# Changing a Minibinder for a DegT/DnrJ/EryC1/StrS Family Aminotransferase

The target is a DegT/DnrJ/EryC1/StrS family aminotransferase from *Pseudomonas viridiflava*, possibly a single domain of it.

Target sequence: ALGLARSRNLAAHRERRLDNRTRLLGLLNNPAFRELPLVRHGETNGYSLLLQSVGHDGRQLVHYQQRHGIESDIGKYDNQPLHQMPILTRYHRDCPNAARLLRSLTTVPLHPSLTDDDLHYMAKVLNDYSPN

Starting binder, the first incumbent: MSKEERIEKKAQEVAEKVSNKEELIEYLHDRLMELAKENGLDKDVVASYFYVSVLISLSNEGVTLEDLAEAMFQLEEFLLETPPEELEIN

A model of the two together, with the target as the first chain:
């Protein structure tokens, strides 16, 4: 019973996150960044929306969104590898593209508790972004 | 069985065999590198997607072993289904 109930809750949360992703992407319209999809066919856990800065240091967008109250998972680490996870540090040295990619990225929350007003606020903030 | 169901089942099975997230990440990395070799994928490109996916997953509070495994198996499918030229990182 607990396992079944937990399974249904996980599916509902994923469905809600995927809905948030679709709605937010539909509201975003800014050439300063683009989505970097990790799943092409719509089957993702949807924890965060991944955006790549176009022609600019990704930390600029990260700092901007954080000033406006939009948390970035990548911004927690200033777009650097996670030092508390040595296995990632080991492989980072062998993959220069990963370092370049990481420096270009931010994440935007998609958690199930986001309201329609939250999504519109986030879209307005992100659409108002202008890199220097 | 659907792709989603297959991935969920594999994630559950793997999550039951590991003790913590570090052990899981090591397993998934090794699996993904071998898969890249078997399918002629550029290991540097594959590792780049892996690092970013792990970073994102671990930055979310409350991520379980099963959640992490599921996300990585979804990434695996994405890498296999995407034409290599579309995976390039510039």
């Amino acid at each position: 019973a607990l396992g079944l109930a937990r399974s249904r809750n996980l599916a509902a949360h994923r469905e809600r996150r995927l809905d948030n992703r679709t709605r937010l992407l539909g509201l975003l319209n800014n050439p300063a960044f683009r989505e970097l999809p990790l799943v092409r066919h719509g089957e993702t856990n949807g924890y965060s929306l991944l955006l790549q800065s176009v022609g600019h240091d990704g930390r600029q967008l990260v700092h901007y969104q954080q000033r406006h109250g939009i948390e970035s998972d990548i911004g927690k680490y200033d777009n650097q590898p996670l030092h508390q996870m040595p296995i990632l540090t080991r492989y980072h040295r062998d993959c220069p593209n990963a370092a370049r990619l990481l420096r270009s990225l931010t994440t935007v929350p998609l958690h199930p508790s986001l309201t329609d007003d939250d999504l519109h606020y986030m879209a307005k903030v992100l659409n108002d972004y202008s890199p220097n | 069985m659907s792709k989603e169901e297959r991935i969920e089942k594999k994630a559950q099975e793997v999550a039951e065999k590991v003790s913590n997230k570090e052990e899981l990440i090591e397993y998934l990395h090794d699996r993904l590198m071998e898969l890249a070799k078997e399918n002629g994928l550029d290991k540097d490109v594959v590792a780049s997607y892996f690092y970013v996916s792990v970073l994102i997953s671990l930055s979310n509070e409350g991520v379980t072993l099963e959640d992490l495994a599921e996300a990585m198996f979804q990434l695996e499918e994405f890498l296999l289904e995407t034409p290599p030229e579309e995976l390039e990182i510039n």

The structures and binding outcomes described here all come from a structure prediction model; none has been measured.

## 1. Asp44 and Ala71

As a result of glutamine in place of Asp44 (helix 3) and phenylalanine in place of Ala71 (helix 4), predicted affinity toward the target is lost, and by a wide margin. The incumbent stays. In it, Asp44 hydrogen-bonds to the target's Asn97 and rests against it, while Ala71 has no lasting contact. With both changes the model settles on no reliable placement, so there are no new contacts to read. Phenylalanine is far bulkier than alanine and may crowd the interface, but the pairing hides which change matters more.

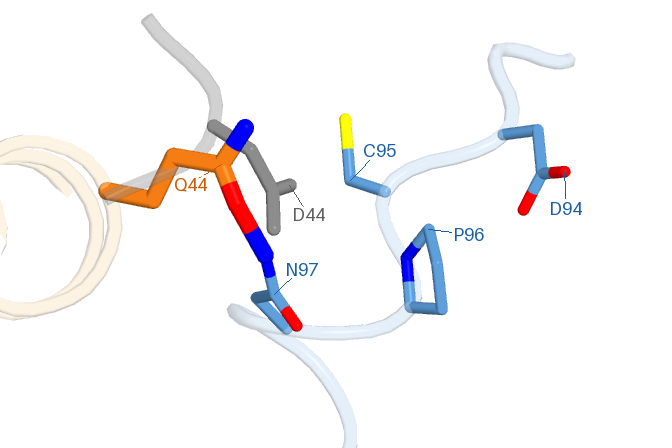
Close-up of glutamine (orange) in place of Asp44 (gray), with the target's Asp94, Cys95, Pro96 and Asn97 in blue. In every panel, a dashed line is a polar contact in that particular model; only those that persist from model to model count as bonds in the text.

## 2. Leu55 and Asn60

Consider tyrosine in place of Leu55 (helix 3) and glutamine in place of Asn60 (the loop after it), which together are predicted to improve binding plainly. Both changes carry forward in a new incumbent. Leu55 touched the target's Ile74, Leu82 and Leu102; Tyr55 sits against Pro81, Leu88 and Leu102. Residue 60 moves from the target's Tyr47 to its Asn45. Elsewhere, the binder's Glu8 gains a salt bridge with the target's Arg40, while Glu26 loses Ile87 and Tyr51 loses Tyr91. Tyrosine's larger aromatic ring probably suits this greasy pocket, though the two changes were not separated.

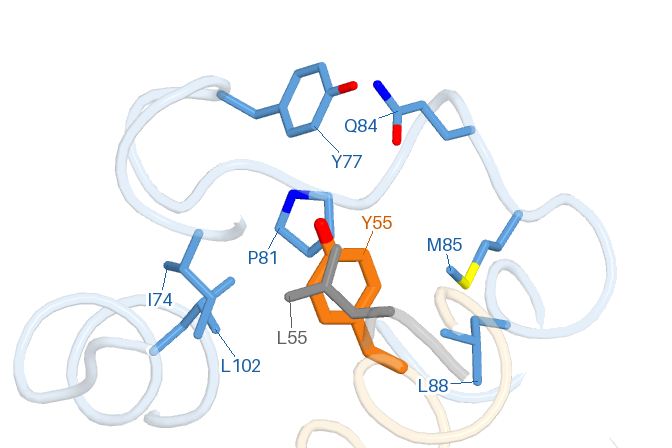
Close-up of tyrosine in place of Leu55, with the target's Ile74, Tyr77, Pro81, Gln84, Met85, Leu88 and Leu102.

## 3. Lys21 and Tyr51

Following leucine in place of Lys21 (helix 2) and leucine in place of Tyr51 (helix 3), this binder is predicted to bind the target far less tightly. The incumbent stays. There, Lys21 only grazes the target's Ile87, whereas Tyr51 lies against Leu88, His92 and Ala98. The model cannot place the changed binder with confidence. Leucine is greasy but lacks tyrosine's ring and hydroxyl, which may be what this spot needs; the Lys21 change could also contribute.

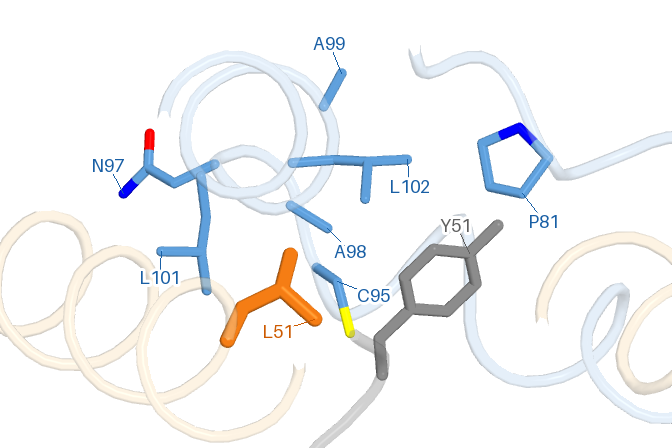
Close-up of leucine in place of Tyr51, laid onto the earlier design's pose, with the target's Pro81, Cys95, Asn97, Ala98, Ala99, Leu101 and Leu102.

## 4. Tyr51 and Ser59

Predicted engagement of the target by the variant with leucine in place of Tyr51 and glutamine in place of Ser59 (both helix 3) wanes sharply. The incumbent stays. Ser59 makes only light contact with the target's Met85, so the larger stake is again Tyr51, beside Leu88, His92 and Ala98. No dependable pose emerges. The result is consistent with a need for an aromatic residue at 51, but it does not clear glutamine at 59 of blame.

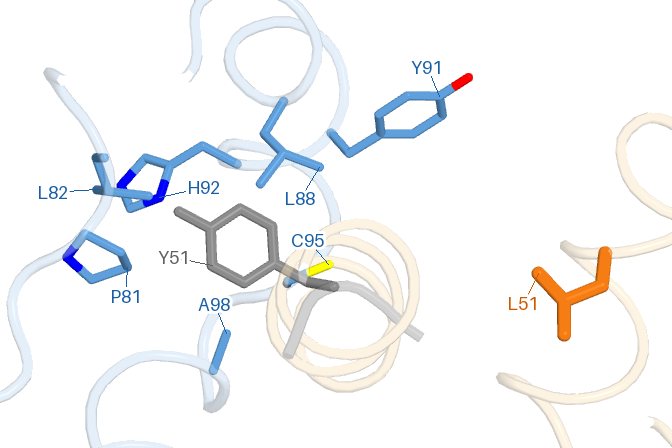
Close-up of leucine in place of Tyr51, laid onto the earlier design's pose, with the target's Pro81, Leu82, Leu88, Tyr91, His92, Cys95 and Ala98.

## 5. Val52 and Asn90

What happens to predicted binding with tryptophan in place of Val52 (helix 3) and tyrosine in place of Asn90 (the C-terminal loop) is that it goes down steeply. The incumbent stays. Val52 nestles against the target's Leu101 and Leu102, and Asn90 merely brushes Arg100. The changed binder has no trustworthy pose. Tryptophan is much larger than valine and may not fit in the same space, although tyrosine at 90 was not tested apart from it.

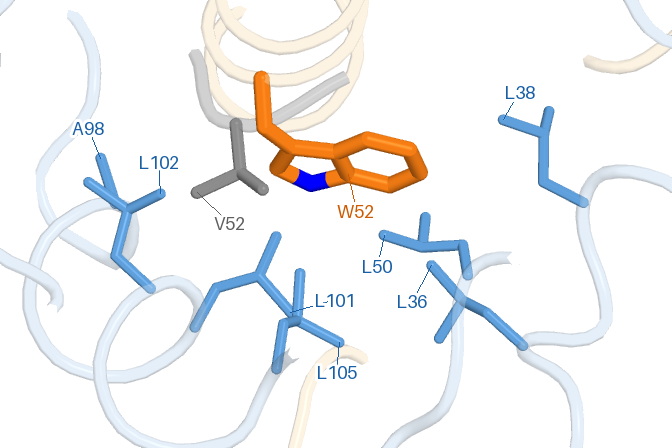
Close-up of tryptophan in place of Val52, with the target's Leu36, Leu38, Leu50, Ala98, Leu101, Leu102 and Leu105.

## 6. Asp67 and Ala71

As a result of histidine in place of Asp67 and valine in place of Ala71 (both helix 4), predicted affinity toward the target is neither gained nor lost to any clear degree. The incumbent stays. Asp67 had a hydrogen bond to the target's Thr44; His67 only skims Thr44 and Asn45. Residue 71 goes from faint contact with Leu38 and Arg40 to resting on Val39. Valine's extra greasy surface may offset the lost hydrogen bond.

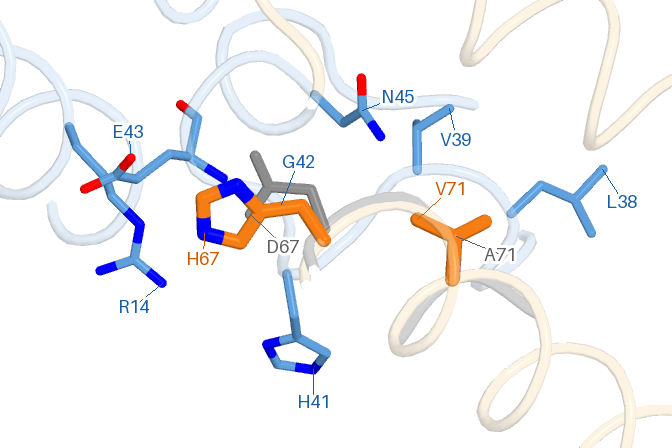
Close-up of histidine in place of Asp67 and valine in place of Ala71, with the target's Arg14, Leu38, Val39, His41, Gly42, Glu43 and Asn45.

## 7. Glu4 and Leu75

Consider isoleucine in place of Glu4 (helix 1) and alanine in place of Leu75 (helix 4), which together are predicted to worsen binding greatly. The incumbent stays. Glu4 forms a salt bridge with the target's Arg40, and Leu75 presses on the target's Leu38. Once both are changed, the model finds no reliable arrangement. Alanine has much less greasy bulk to offer Leu38, a possible reason, but the share owed to each change is unknown.

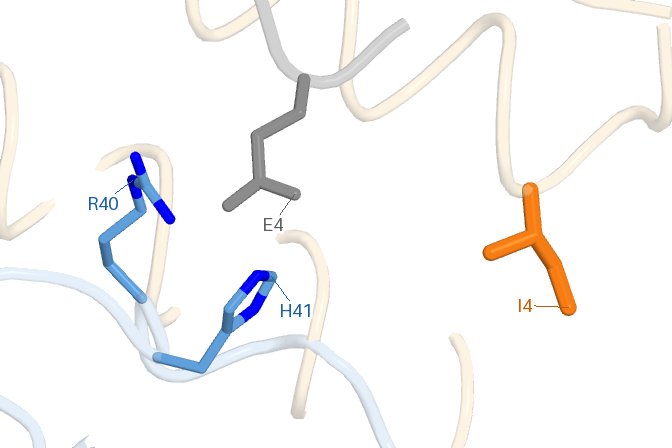
Close-up of isoleucine in place of Glu4, laid onto the earlier design's pose, with the target's Arg40 and His41.

## 8. Tyr49 and Ser53

Following phenylalanine in place of Tyr49 and aspartate in place of Ser53 (both helix 3), this binder is predicted to bind the target less tightly, a plain loss. The incumbent stays. Residue 49 keeps its contact with the target's Leu101. Ser53's side chain had hydrogen-bonded to the backbone of Leu38; Asp53 just sits against that residue. Gln60 gains a hydrogen bond to the backbone of the target's Gly46. Losing serine's hydrogen bond, and placing a charge beside leucine instead, may explain the drop.

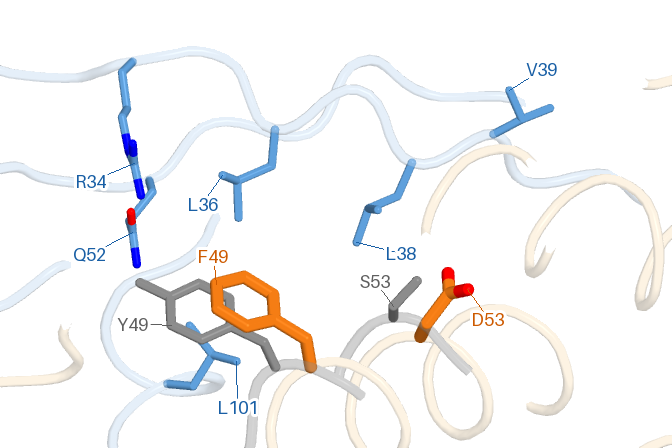
Close-up of phenylalanine in place of Tyr49 and aspartate in place of Ser53, with the target's Arg34, Leu36, Leu38, Val39, Gln52 and Leu101.

## 9. Tyr49 and Glu86

Predicted engagement of the target by the variant with asparagine in place of Tyr49 (helix 3) and proline in place of Glu86 (the C-terminal loop) wanes severely. The incumbent stays. Tyr49 leaves the target's Leu101, and Asn49 scarcely reaches Leu38. Glu86 had held the target's Arg34 with both a backbone hydrogen bond and a salt bridge; Pro86 has no lasting contact. The binder also shifts: Asp44 gains Cys95 and Asn97 and Tyr51 gains Tyr91, but Glu8 loses Arg40, Glu22 loses Ile87 and Ile25 loses Tyr91. Proline has no charge to pair with arginine, which probably hurts, alongside the smaller residue at 49.

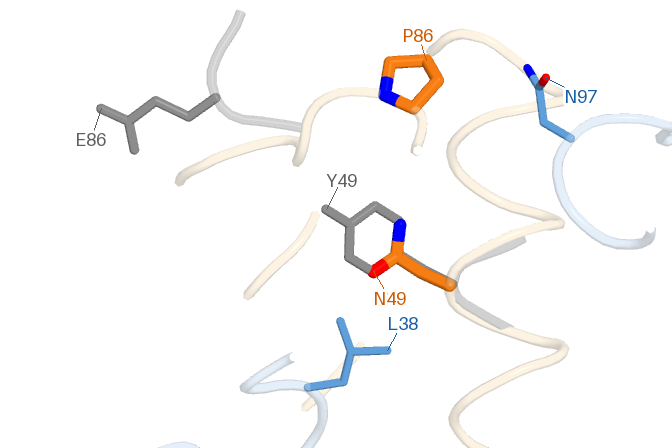
Close-up of asparagine in place of Tyr49, with the old binder laid onto the new pose and the target's Leu38 and Asn97 drawn.

## 10. Lys21, Glu22 and Ser53

What happens to predicted binding with alanine in place of Lys21, alanine in place of Glu22 (both helix 2) and valine in place of Ser53 (helix 3) is that it goes down plainly. The incumbent stays. Lys21's slight touch on the target's Ile87 disappears, and residue 22 trades Ile87 for a glancing contact with Tyr91. Val53 skims Leu38. The pose moves, bringing Lys3 into a salt bridge with the target's Asp78, Lys10 onto Tyr77 and Val18 onto Leu88, while Glu8 loses Arg40, Ile25 loses Ile87 and His29 loses Tyr91. Valine's side chain cannot make serine's hydrogen bond to Leu38's backbone, one likely cost among three changes.

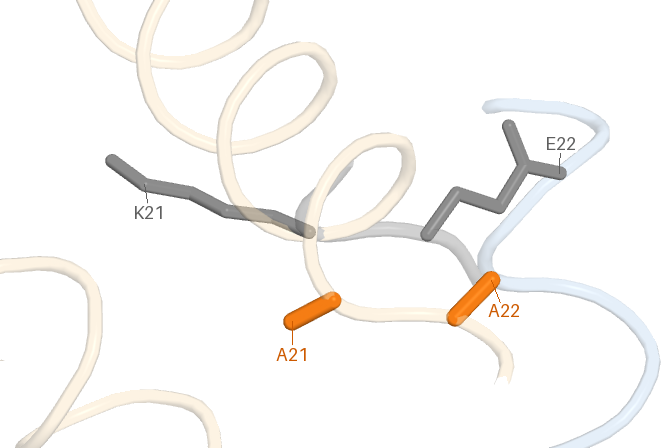
Close-up of alanine in place of Lys21 and of Glu22, with the old binder laid onto the new pose; no target residue is close enough to be drawn.

## 11. Leu32 and Tyr51

As a result of phenylalanine in place of Leu32 (helix 2) and leucine in place of Tyr51 (helix 3), predicted affinity toward the target is lost on a large scale. The incumbent stays. Leu32 has no steady target contact, while Tyr51 has its familiar neighbors, the target's Leu88, His92 and Ala98. The model again offers no firm pose. Leucine at 51 has now come with three different partners and a large predicted loss each time, so the missing aromatic ring is a reasonable suspect, though never tested alone.

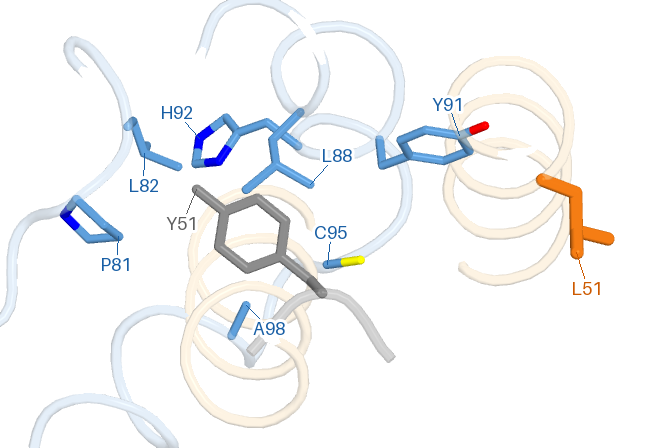
Close-up of leucine in place of Tyr51, laid onto the earlier design's pose, with the target's Pro81, Leu82, Leu88, Tyr91, His92, Cys95 and Ala98.

## 12. Glu4 and Thr64

Consider serine in place of Glu4 (helix 1) and lysine in place of Thr64 (a loop), which together are predicted to leave binding about where it was. The incumbent stays. Ser4 gives up the salt bridge with the target's Arg40 and touches nothing steadily; residue 64 has no lasting contact before or after. Val52 gains the target's Ala98. The salt bridge from Glu4 may therefore be worth little in the model.

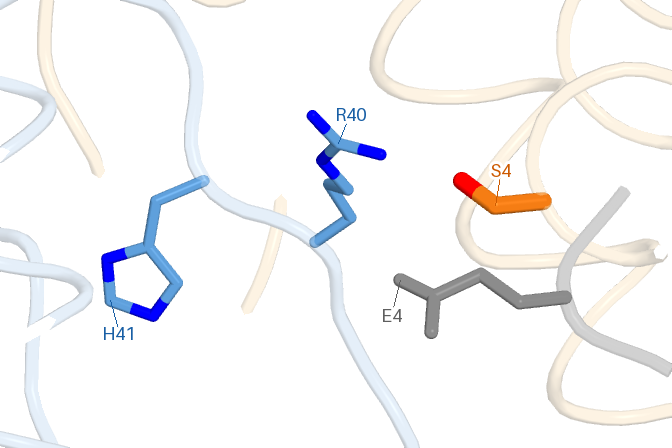
Close-up of serine in place of Glu4, with the target's Arg40 and His41.

## 13. Glu4, Phe50 and Tyr55

Following arginine in place of Glu4 (helix 1), leucine in place of Phe50 and valine in place of Tyr55 (both helix 3), this binder is predicted to bind the target far less tightly. The incumbent stays. Phe50 lies on the target's Tyr91, and Tyr55 on Pro81, Leu88 and Leu102; Glu4 pairs with Arg40. No dependable pose survives the three changes. Valine is much smaller than tyrosine and probably fills the pocket poorly, but the blame cannot be divided.

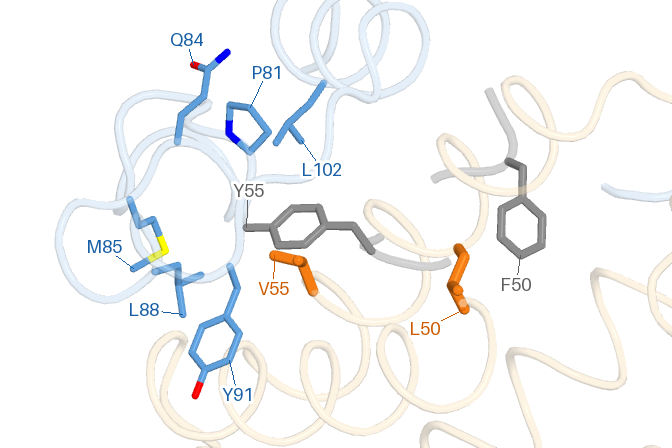
Close-up of leucine in place of Phe50 and valine in place of Tyr55, with the target's Pro81, Gln84, Met85, Leu88, Tyr91 and Leu102.

## 14. Glu22, Gly62 and Ile89

Predicted engagement of the target by the variant with tryptophan in place of Glu22 (helix 2), serine in place of Gly62 (a loop) and glutamine in place of Ile89 (the C-terminal loop) wanes heavily. The incumbent stays. Trp22 moves from the target's Ile87 to Met85, Gly62's faint touch on Thr44 goes, and residue 89 loses Asn97, Arg100 and Leu101. In the shifted pose, Ser59 gains Asp73 and Gln74 gains Thr44, but Glu8 loses Arg40 and Ile25 loses both Ile87 and Tyr91. Polar glutamine is probably a poor stand-in for isoleucine beside Leu101.

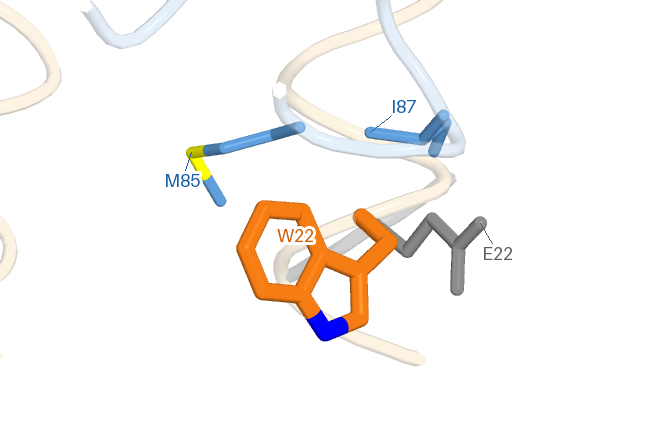
Close-up of tryptophan in place of Glu22, with the old binder laid onto the new pose and the target's Met85 and Ile87 drawn.

## 15. Ile25, Ala47 and Ala71

What happens to predicted binding with valine in place of Ile25 (helix 2), asparagine in place of Ala47 (helix 3) and asparagine in place of Ala71 (helix 4) is that it goes up plainly. All three changes carry forward in a new incumbent. Val25 keeps the target's Ile87 and Tyr91. Asn47 settles against Asp94 and Cys95, its side chain hydrogen-bonding to Asp94's backbone. Asn71 rests on Val39 and hydrogen-bonds to Arg40's backbone. Val52 gains Ala98; Tyr55 loses Leu102. Asparagine can form side-chain hydrogen bonds that alanine cannot, a likely benefit, though no single change is isolated.

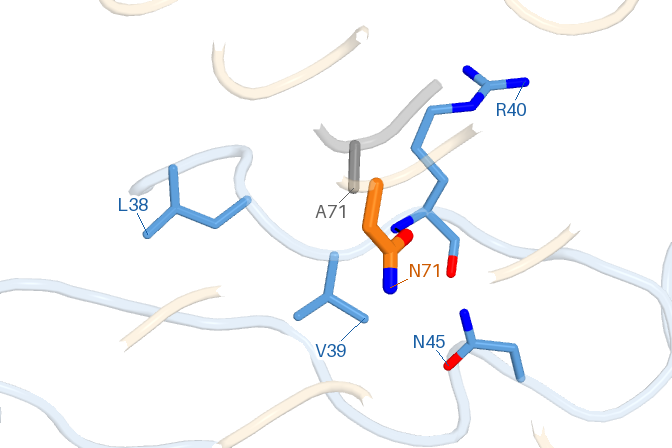
Close-up of asparagine in place of Ala71, with the target's Leu38, Val39, Arg40 and Asn45.

## 16. Glu26 and Ser57

As a result of aspartate in place of Glu26 (helix 2) and glutamate in place of Ser57 (helix 3), predicted affinity toward the target is neither gained nor lost appreciably. The incumbent stays. Asp26 keeps the salt bridge with the target's Arg90 and adds a hydrogen bond to Tyr91; Glu57 gains a hydrogen bond to Asn45. Tyr51 also gains Pro81, Val52 gains Leu102, and Tyr55 hydrogen-bonds to Gln80's backbone. Against that, Asn47 loses Asp94, Val52 loses Ala98 and Tyr55 loses Met85. The gains and losses may simply cancel.

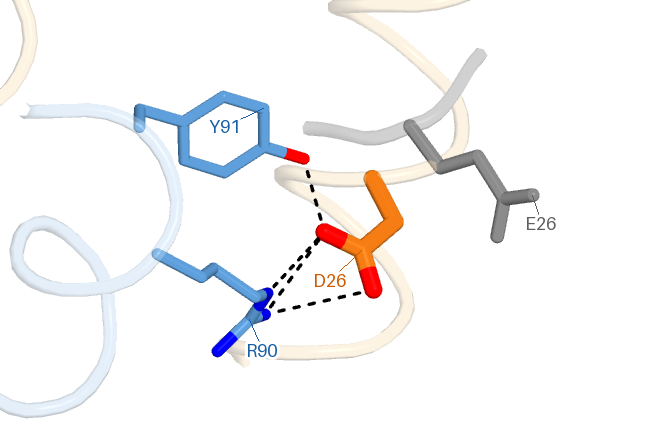
Close-up of aspartate in place of Glu26, with the target's Arg90 and Tyr91.

## 17. Ser59 and Gln74

Consider glutamine in place of Ser59 (helix 3) and arginine in place of Gln74 (helix 4), which together are predicted to improve binding plainly. Both carry forward in a new incumbent. Gln59 lies on the target's Tyr77 and hydrogen-bonds to Gln80. Arg74 touches Pro37 and Val39, but sits near the like charge of Arg21. Tyr49 gains a hydrogen bond to Gln52, Val52 gains Leu102, and Tyr55 hydrogen-bonds to Tyr77's backbone; Ser48 loses Ala98 and Ile56 loses Val39. Glutamine's longer polar side chain probably helps it reach partners serine could not, while the pairing leaves arginine's own effect open.

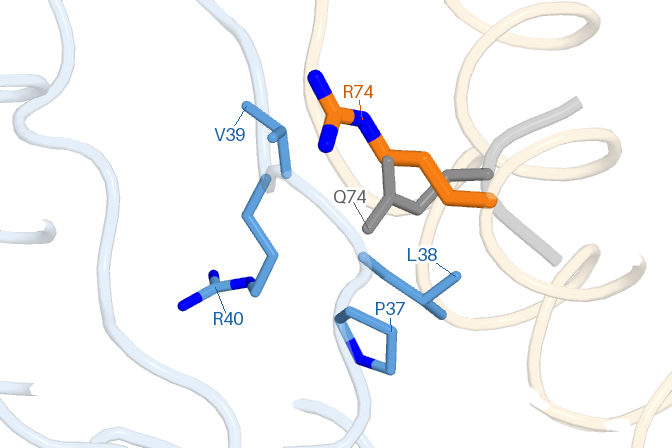
Close-up of arginine in place of Gln74, with the target's Pro37, Leu38, Val39 and Arg40.

## The final design

The last incumbent is the overall best, predicted to bind far better than the starting design. It carries Val25, Asn47, Tyr55, Gln59, Gln60, Asn71 and Arg74.

Final binder: MSKEERIEKKAQEVAEKVSNKEELVEYLHDRLMELAKENGLDKDVVNSYFYVSVYISLQQEGVTLEDLAENMFRLEEFLLETPPEELEIN

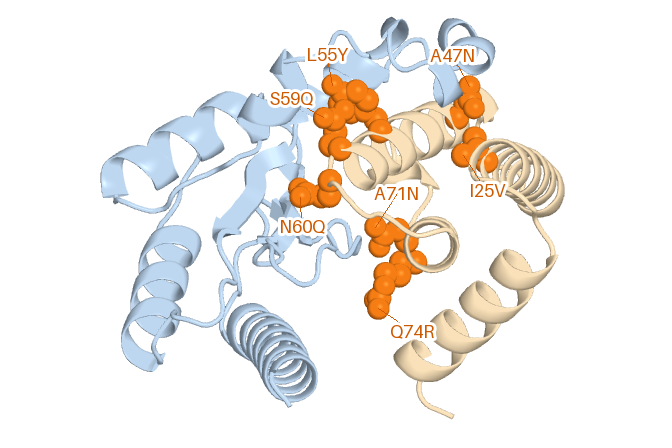
The whole final complex, target in pale blue and binder in pale orange, with the side chains that differ from the start as orange spheres.

## What this target wants from a binder

The predictions favor a binder whose helix 3 carries the core of the interface. Position 51 appears to want tyrosine, which lies among the target's Leu82, Leu88, Tyr91, His92 and Ala98; leucine fared badly there in every combination. Position 55 also seems to favor tyrosine over leucine or valine, and position 52 a modest greasy residue such as valine rather than tryptophan.

Around that core, small polar side chains look useful where they can reach the target's backbone: asparagine at 47 and 71, and serine at 53, where aspartate and valine both came with losses. Glutamine at 59 looks helpful beside Tyr77 and Gln80, provided Tyr51 is kept. At the edges, the predictions favor keeping Glu86 opposite Arg34 and isoleucine at 89 near Leu101. An acid at 26, glutamate or aspartate, can pair with Arg90. The salt bridge from Glu4 to Arg40 seems dispensable.

What to avoid, on this evidence, is shrinking or removing the aromatic residues of helix 3, forcing large side chains into tight places such as 52, and trading greasy contacts for polar ones at 89. Most of these changes were made in company, so each lesson is a lead to test singly, not a settled rule.